# Shaping a nanobody against ParE

The target is the plasmid stabilization system protein ParE from Flavobacteriaceae, possibly a single domain of it.

Target sequence: MEEVIWTEIAVNDIKIIWQFYAEKDLVVANKIVDKIYLTGKNIKYPQQYQIDETLGLPFRRMIVMHFKLIYIEFENKILITNVFDTRQDPSKLKL

Starting nanobody: DVQLVESGGGLVQPGGSLRLSCAASESSNTDGSIAWYRQGPGEQRELVAVIGALGIQNYADSVKGRFTISRDNAKNMVYLLMSNLRPEDTAVYYCNRNLEPPWGQGTQVTVSS

Modelled complex:
Amino acid sequence: MEEVIWTEIAVNDIKIIWQFYAEKDLVVANKIVDKIYLTGKNIKYPQQYQIDETLGLPFRRMIVMHFKLIYIEFENKILITNVFDTRQDPSKLKL
Amino acid sequence: DVQLVESGGGLVQPGGSLRLSCAASESSNTDGSIAWYRQGPGEQRELVAVIGALGIQNYADSVKGRFTISRDNAKNMVYLLMSNLRPEDTAVYYCNRNLEPPWGQGTQVTVSS
Repeated sequence: MEEVIWTEIAVNDIKIIWQFYAEKDLVVANKIVDKIYLTGKNIKYPQQYQIDETLGLPFRRMIVMHFKLIYIEFENKILITNVFDTRQDPSKLKL
Repeated sequence: DVQLVESGGGLVQPGGSLRLSCAASESSNTDGSIAWYRQGPGEQRELVAVIGALGIQNYADSVKGRFTISRDNAKNMVYLLMSNLRPEDTAVYYCNRNLEPPWGQGTQVTVSS
């Protein structure tokens, strides 16, 4: 398995997601973040998931719950660059 | 399927300090959210503190400023440093993943003059 690295942007995205749900229910917030984290950590192969339709190459995406994880492969590592809500406007995605 | 084992409890005077330890048998068990909970006599189990993935931390209002949760990934340990302890902090303390069974045996903290 290749090493999975979470960029500063992706970490901030996760913190924002956590804070949104934690305001209502800390247990739910923890479960959501844990699921996102474990799913991203368990990417086994760089080409395991499809190219993101909006961002195109080299960005790939996977869906966890209603969130999209965006990643790239770089020097035999998997860099998770963003996590965003699939129910929001994709043009607001920051790289 | 991975066991979390609590330790470090004891009898302490009001205003005292204790550090609780949460040991996991494998490093993957401390990668996500680990929380400390407590249950007093005849009370419901309540969340005390959370240390989550990627540096997330949260505290119950009743312990904020007095308790500190931390993680040592090299030792596969999560800690709860409890300071300025009060009689109402008396409880069995558990570390767990998000309130789901199985619960460990817990570690008793008794704050009494």

Numbering runs sequentially along each chain, without an antibody numbering scheme. Every structure and outcome here is a computer prediction, and none is measured.

The site is largely helical. The target offers nonpolar surface at V11, I14, W18, L26, V27, V33 and Y37, alongside polar N30 and charged K31, D34 and K41. Each round makes one change to the working design, the best nanobody so far, and is compared with it.

## Round 1: L54Y

After L54Y, how well does the nanobody bind?

Result: Less well, the prediction says. In CDR2, L54 rests against the target's W6, V11, I14 and Y37. Tyrosine yields no reliable pose, perhaps because its rigid ring crowds this patch. Leucine stays.

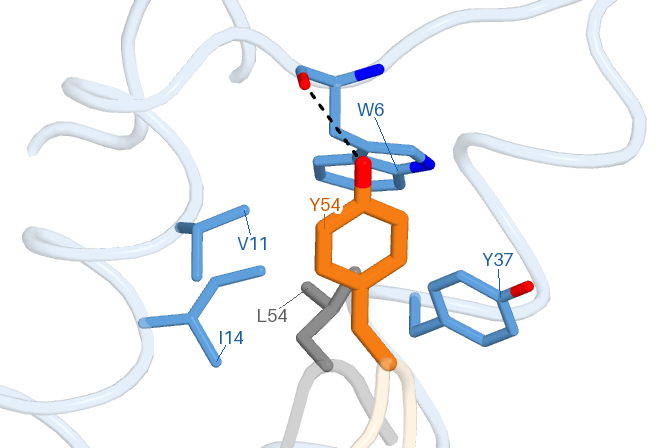
L54Y near target W6, V11, I14 and Y37, with the old side chain gray, the new one orange and target residues blue. Each close-up shows one of several predicted models, with close polar atoms joined by dashes; the description keeps to bonds found in a majority of the models.

## Round 2: D31E

Would D31E be worth keeping?

Result: Not especially; predicted binding barely changes. D31 in CDR1 forms a salt bridge with target K41. Glutamate preserves the charge on a longer arm, but its pose is too uncertain to say whether the bridge survives. We keep aspartate.

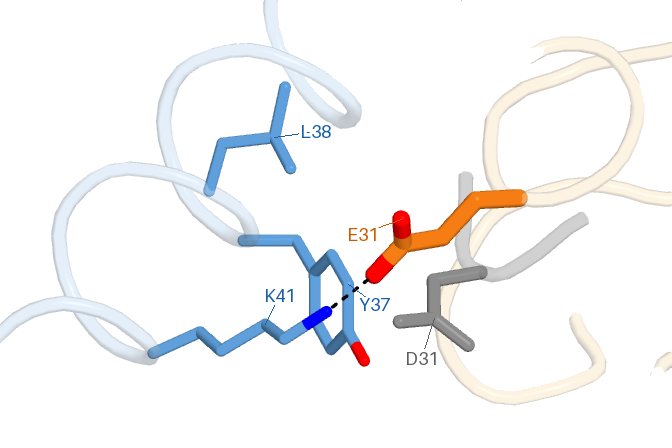
D31E near target Y37, L38 and K41.

## Round 3: A53F

Is A53F likely to hurt the interaction?

Result: Yes, it is predicted to. The small A53 in CDR2 lies against target Y37. With phenylalanine the model finds no dependable arrangement, so there may be too little room for a ring. Alanine remains.

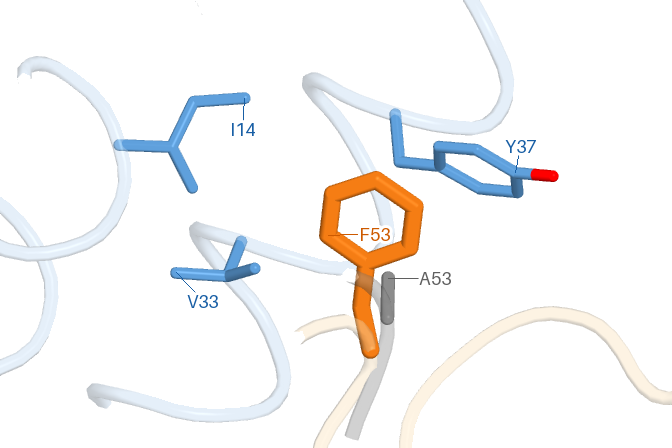
A53F near target I14, V33 and Y37.

## Round 4: D31S

How does binding fare after D31S?

Result: It is predicted to weaken. Serine removes the charge that pairs with target K41, and the pose is uncertain. Since glutamate is tolerated, negative charge seems useful here at this stage. D31 stays.

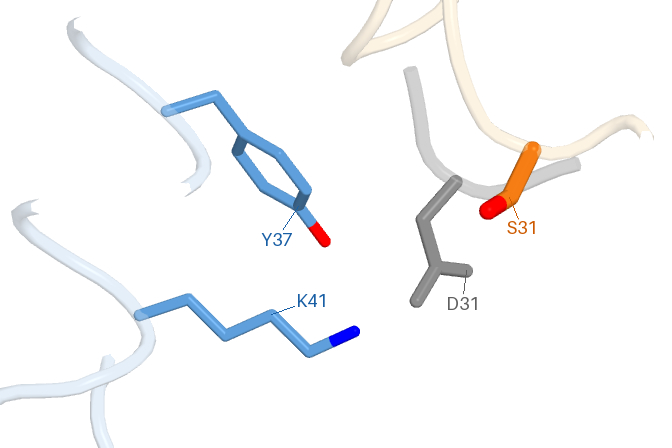
D31S near target Y37 and K41.

## Round 5: S33V

Does S33V earn a place?

Result: No, predicted binding declines. S33 in CDR1 touches target N30 and makes both side-chain and backbone hydrogen bonds with target D34. Valine gives no trustworthy pose, plausibly because it adds bulk and lacks the hydroxyl. We keep serine.

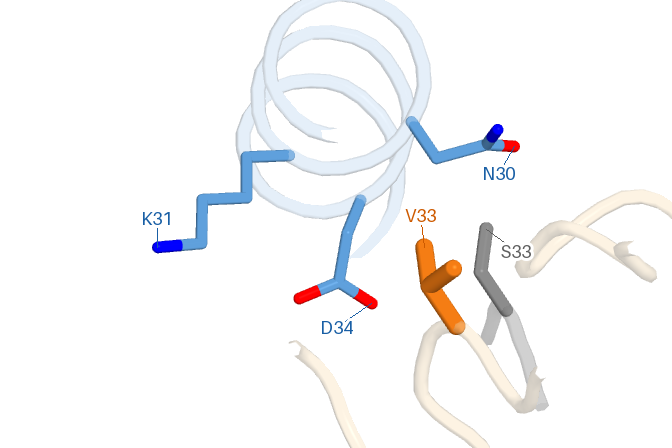
S33V near target N30, K31 and D34.

## Round 6: L54V

Should we expect L54V to harm binding?

Result: No, it is predicted to help. Valine retains target V11, I14 and Y37 while trading W6 for K15. The nanobody's D31 also gains packing against target L38 and K41. Given tyrosine's result, a compact nonpolar side chain may let the loop sit better. L54V joins the working design.

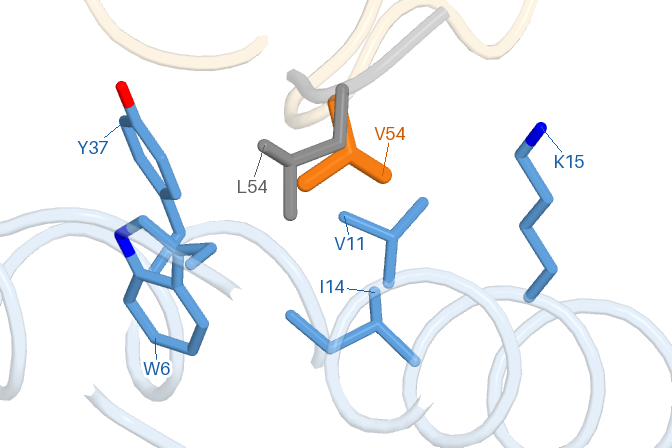
L54V near target W6, V11, I14, K15 and Y37.

## Round 7: A53L

With A53L, how well does the nanobody bind?

Result: Less well, by prediction. Alanine's contact with target Y37 gives way to an unresolved pose. As with phenylalanine, the loop in its present form may struggle to fit a larger group. Alanine stays.

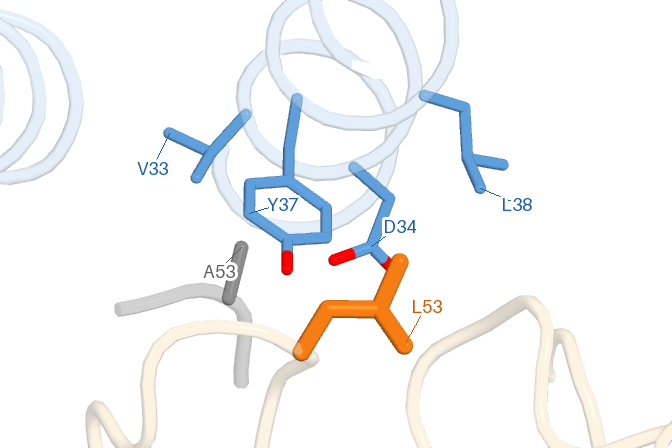
A53L near target V33, D34, Y37 and L38.

## Round 8: N58L

Would N58L be worth adopting?

Result: No, predicted binding falls sharply. N58 in CDR2 only grazes target W18 and L26. Leucine looks a natural partner for both, yet no convincing pose emerges. Such light contacts do not explain so large a loss. We retain asparagine.

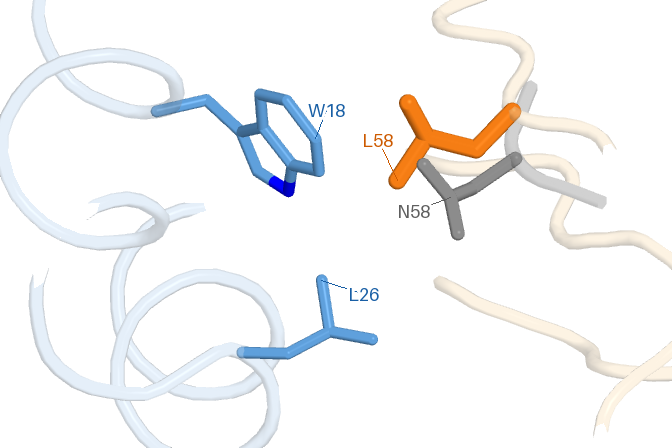
N58L near target W18 and L26.

## Round 9: G52N

Is G52N likely to hurt?

Result: No, it is predicted to help greatly. G52 in CDR2 has no lasting contact with the target. Asparagine packs against target N30 and hydrogen-bonds to it, a pairing that suits amides because they both donate and accept.

The neighbors adjust too. The nanobody's A53 gains packing and a backbone hydrogen bond with target D34, and V54 trades target V11 for V33. The nanobody's D31 and S33 stop packing against target K41 and N30, respectively. The gain probably reflects both the new bond and a reseated loop. G52N is carried forward.

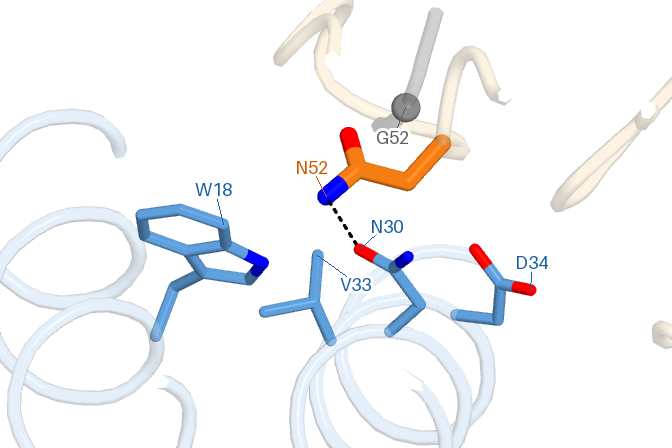
G52N near target W18, N30, V33 and D34.

## Round 10: A53L

With N52 in place, how does binding fare after A53L?

Result: It is predicted to stay about the same. Leucine keeps alanine's contacts with target D34 and Y37 and adds L38, while the nanobody's D31 loses its salt bridge to target K41. The same change is harmful in round 7, so tolerance for bulk appears to depend on the surrounding loop. Alanine stays.

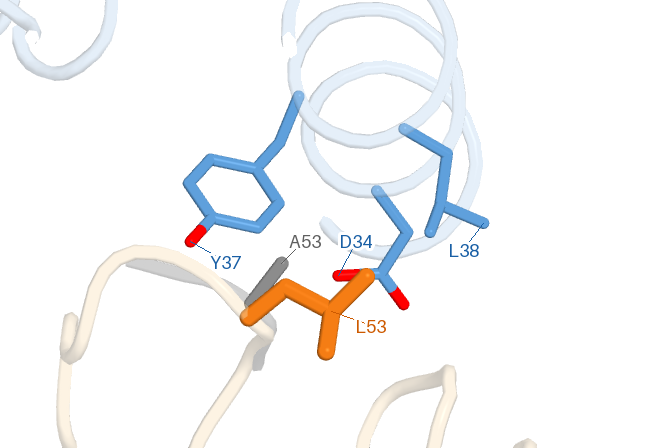
A53L near target D34, Y37 and L38.

## Round 11: L99I

Is L99I worth keeping?

Result: Not especially; computed binding hardly moves. L99 in CDR3 leans on target V27, whereas isoleucine, which branches closer to the backbone, makes no consistent contact. That suggests the V27 contact contributes little. We keep leucine.

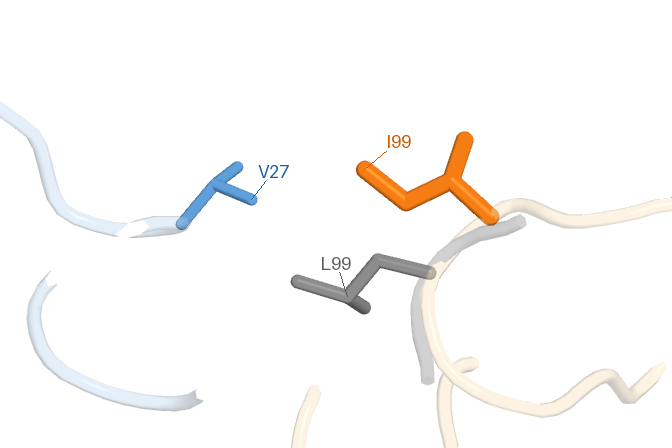
L99I near target V27.

## Round 12: I56F

Should we expect I56F to weaken the interaction?

Result: No, it is predicted to strengthen it. I56 in CDR2 now meets target K15 and W18, and phenylalanine extends this to I14. A broad ring plausibly covers more of the nonpolar surface, including lysine's hydrocarbon stem. The nanobody's A53 also reaches target L38. Its D31 loses the salt bridge to target K41, which therefore looks dispensable by now. I56F enters the working design.

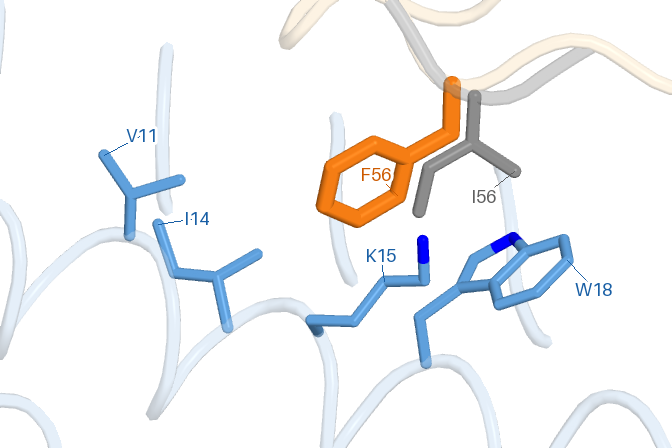
I56F near target V11, I14, K15 and W18.

## Round 13: N98H

After N98H, how well does the nanobody bind?

Result: About as well as before, the model predicts. N98 in CDR3 brushes target V27, K31 and D34, and histidine brushes only the last two. Neither polar side chain seems to engage enough to matter. Asparagine remains.

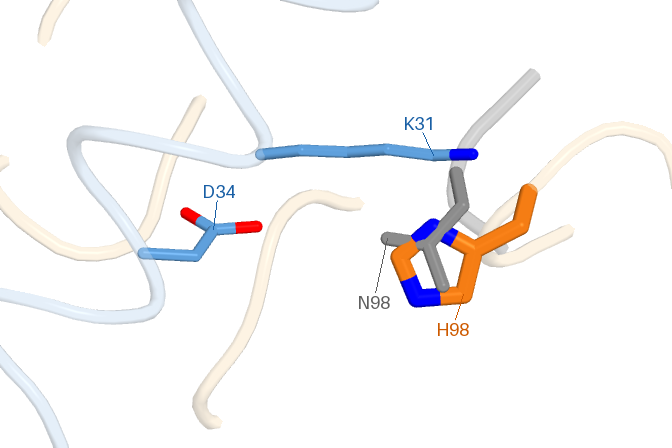
N98H near target K31 and D34.

## Round 14: S33R

Does S33R deserve a place?

Result: No, predicted binding drops steeply. Arginine could in principle pair with target D34, but serine's hydrogen bonds to that residue give way to an uncertain pose. Together with valine, this suggests a tight spot suited to a small hydroxyl side chain. Serine stays.

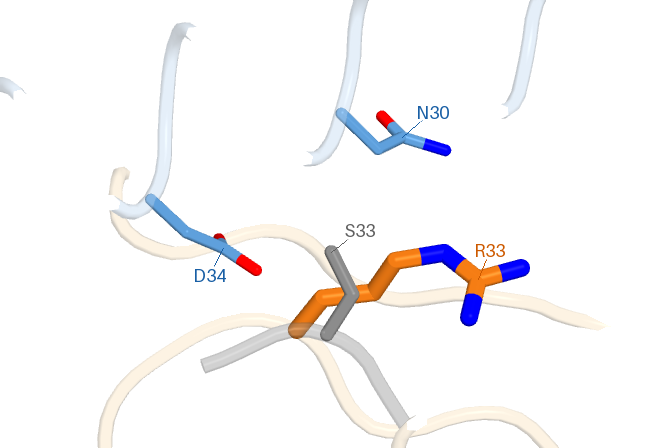
S33R near target N30 and D34.

## Round 15: L99I

With F56 in place, is L99I likely to hurt?

Result: No, predicted binding is essentially unchanged. Isoleucine again gives up leucine's contact with target V27, supporting the view that this contact is minor. L99 remains.

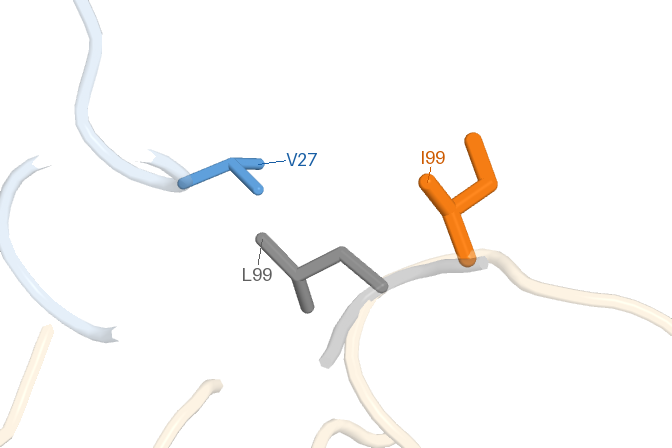
L99I near target V27.

## Round 16: F56S

How does binding fare after F56S?

Result: It is predicted to be far weaker. Serine keeps target W18 but loses I14 and K15. The nanobody's A53 also leaves target L38, and its E100 loses a salt bridge to target K31. The bridge from its D31 to target K41 returns without making up the loss. The order of phenylalanine, isoleucine, then serine suggests that nonpolar coverage matters here. F56 stays.

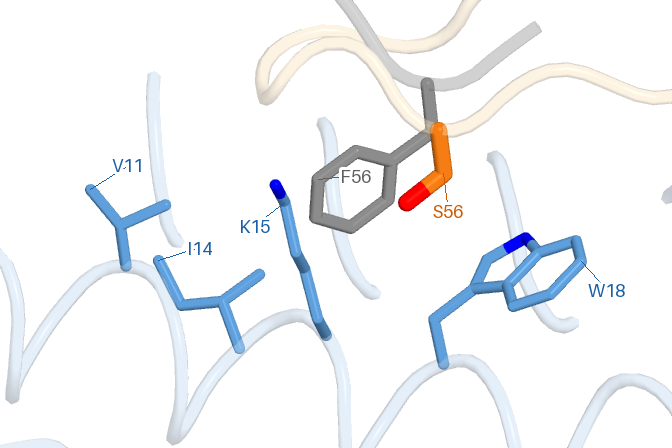
F56S near target V11, I14, K15 and W18.

## Round 17: V50W

Would V50W be worth adopting?

Result: No, predicted binding declines. V50 in CDR2 skims target L26 and N30. Tryptophan packs against both and against W18, and the nanobody's N98 gains contact with target K31. However, the nanobody's N58 loses target W18 and L26, so the large ring may displace a useful neighbor. We keep valine.

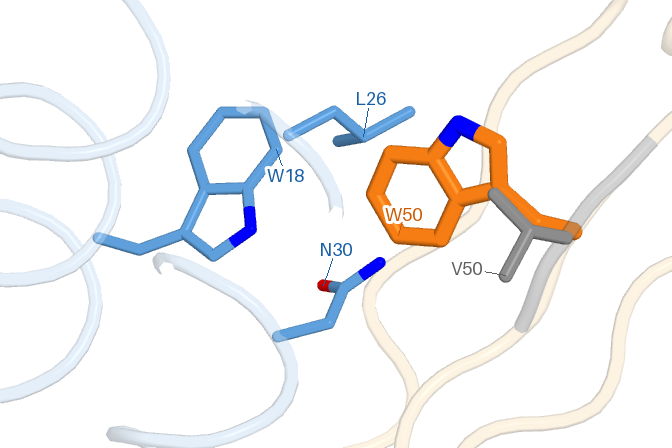
V50W near target W18, L26 and N30.

## The final design

The best design overall carries G52N+L54V+I56F, all in CDR2. It is predicted to bind far better than the starting nanobody, with moderate confidence in the modelled interface.

Final sequence: DVQLVESGGGLVQPGGSLRLSCAASESSNTDGSIAWYRQGPGEQRELVAVINAVGFQNYADSVKGRFTISRDNAKNMVYLLMSNLRPEDTAVYYCNRNLEPPWGQGTQVTVSS

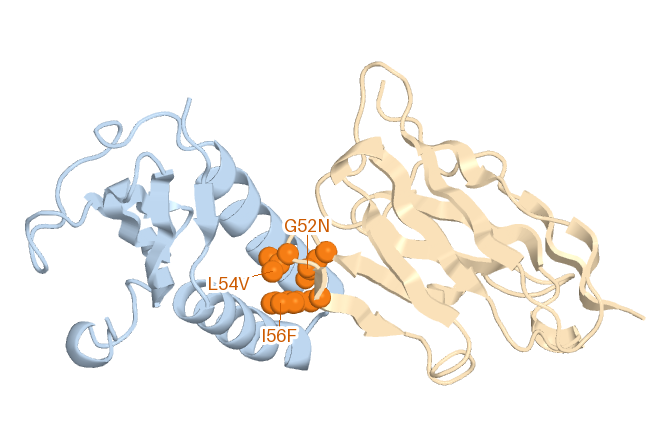
The whole final complex, with the target pale blue, the nanobody pale orange and side chains that differ from the start as orange spheres.

## What does this target want?

The predictions favor a polar center beside well-fitted nonpolar packing. In the center, the nanobody's N52 offers an amide to target N30, its small S33 hydrogen-bonds to target D34, and its A53 adds a backbone bond to that same aspartate. For packing, they favor compact V54 against target I14, V33 and Y37, and aromatic F56 across target I14, K15 and W18.

Around this core, they favor leaving the nanobody's N58 beside target W18 and L26. Its E100 pairs with target K31, though no round tests that position directly. Negative charge at nanobody position 31 appears useful early, but the bridge to target K41 is absent at the end. The changes tried at nanobody positions 98 and 99 make little predicted difference.

On the nanobody, the predictions argue against large rings at 50, 53 and 54, valine or arginine at 33, serine at 56 and leucine at 58. Extra bulk at 53 is neutral at best, and of the positions tested with a large aromatic ring, only 56 rewards it.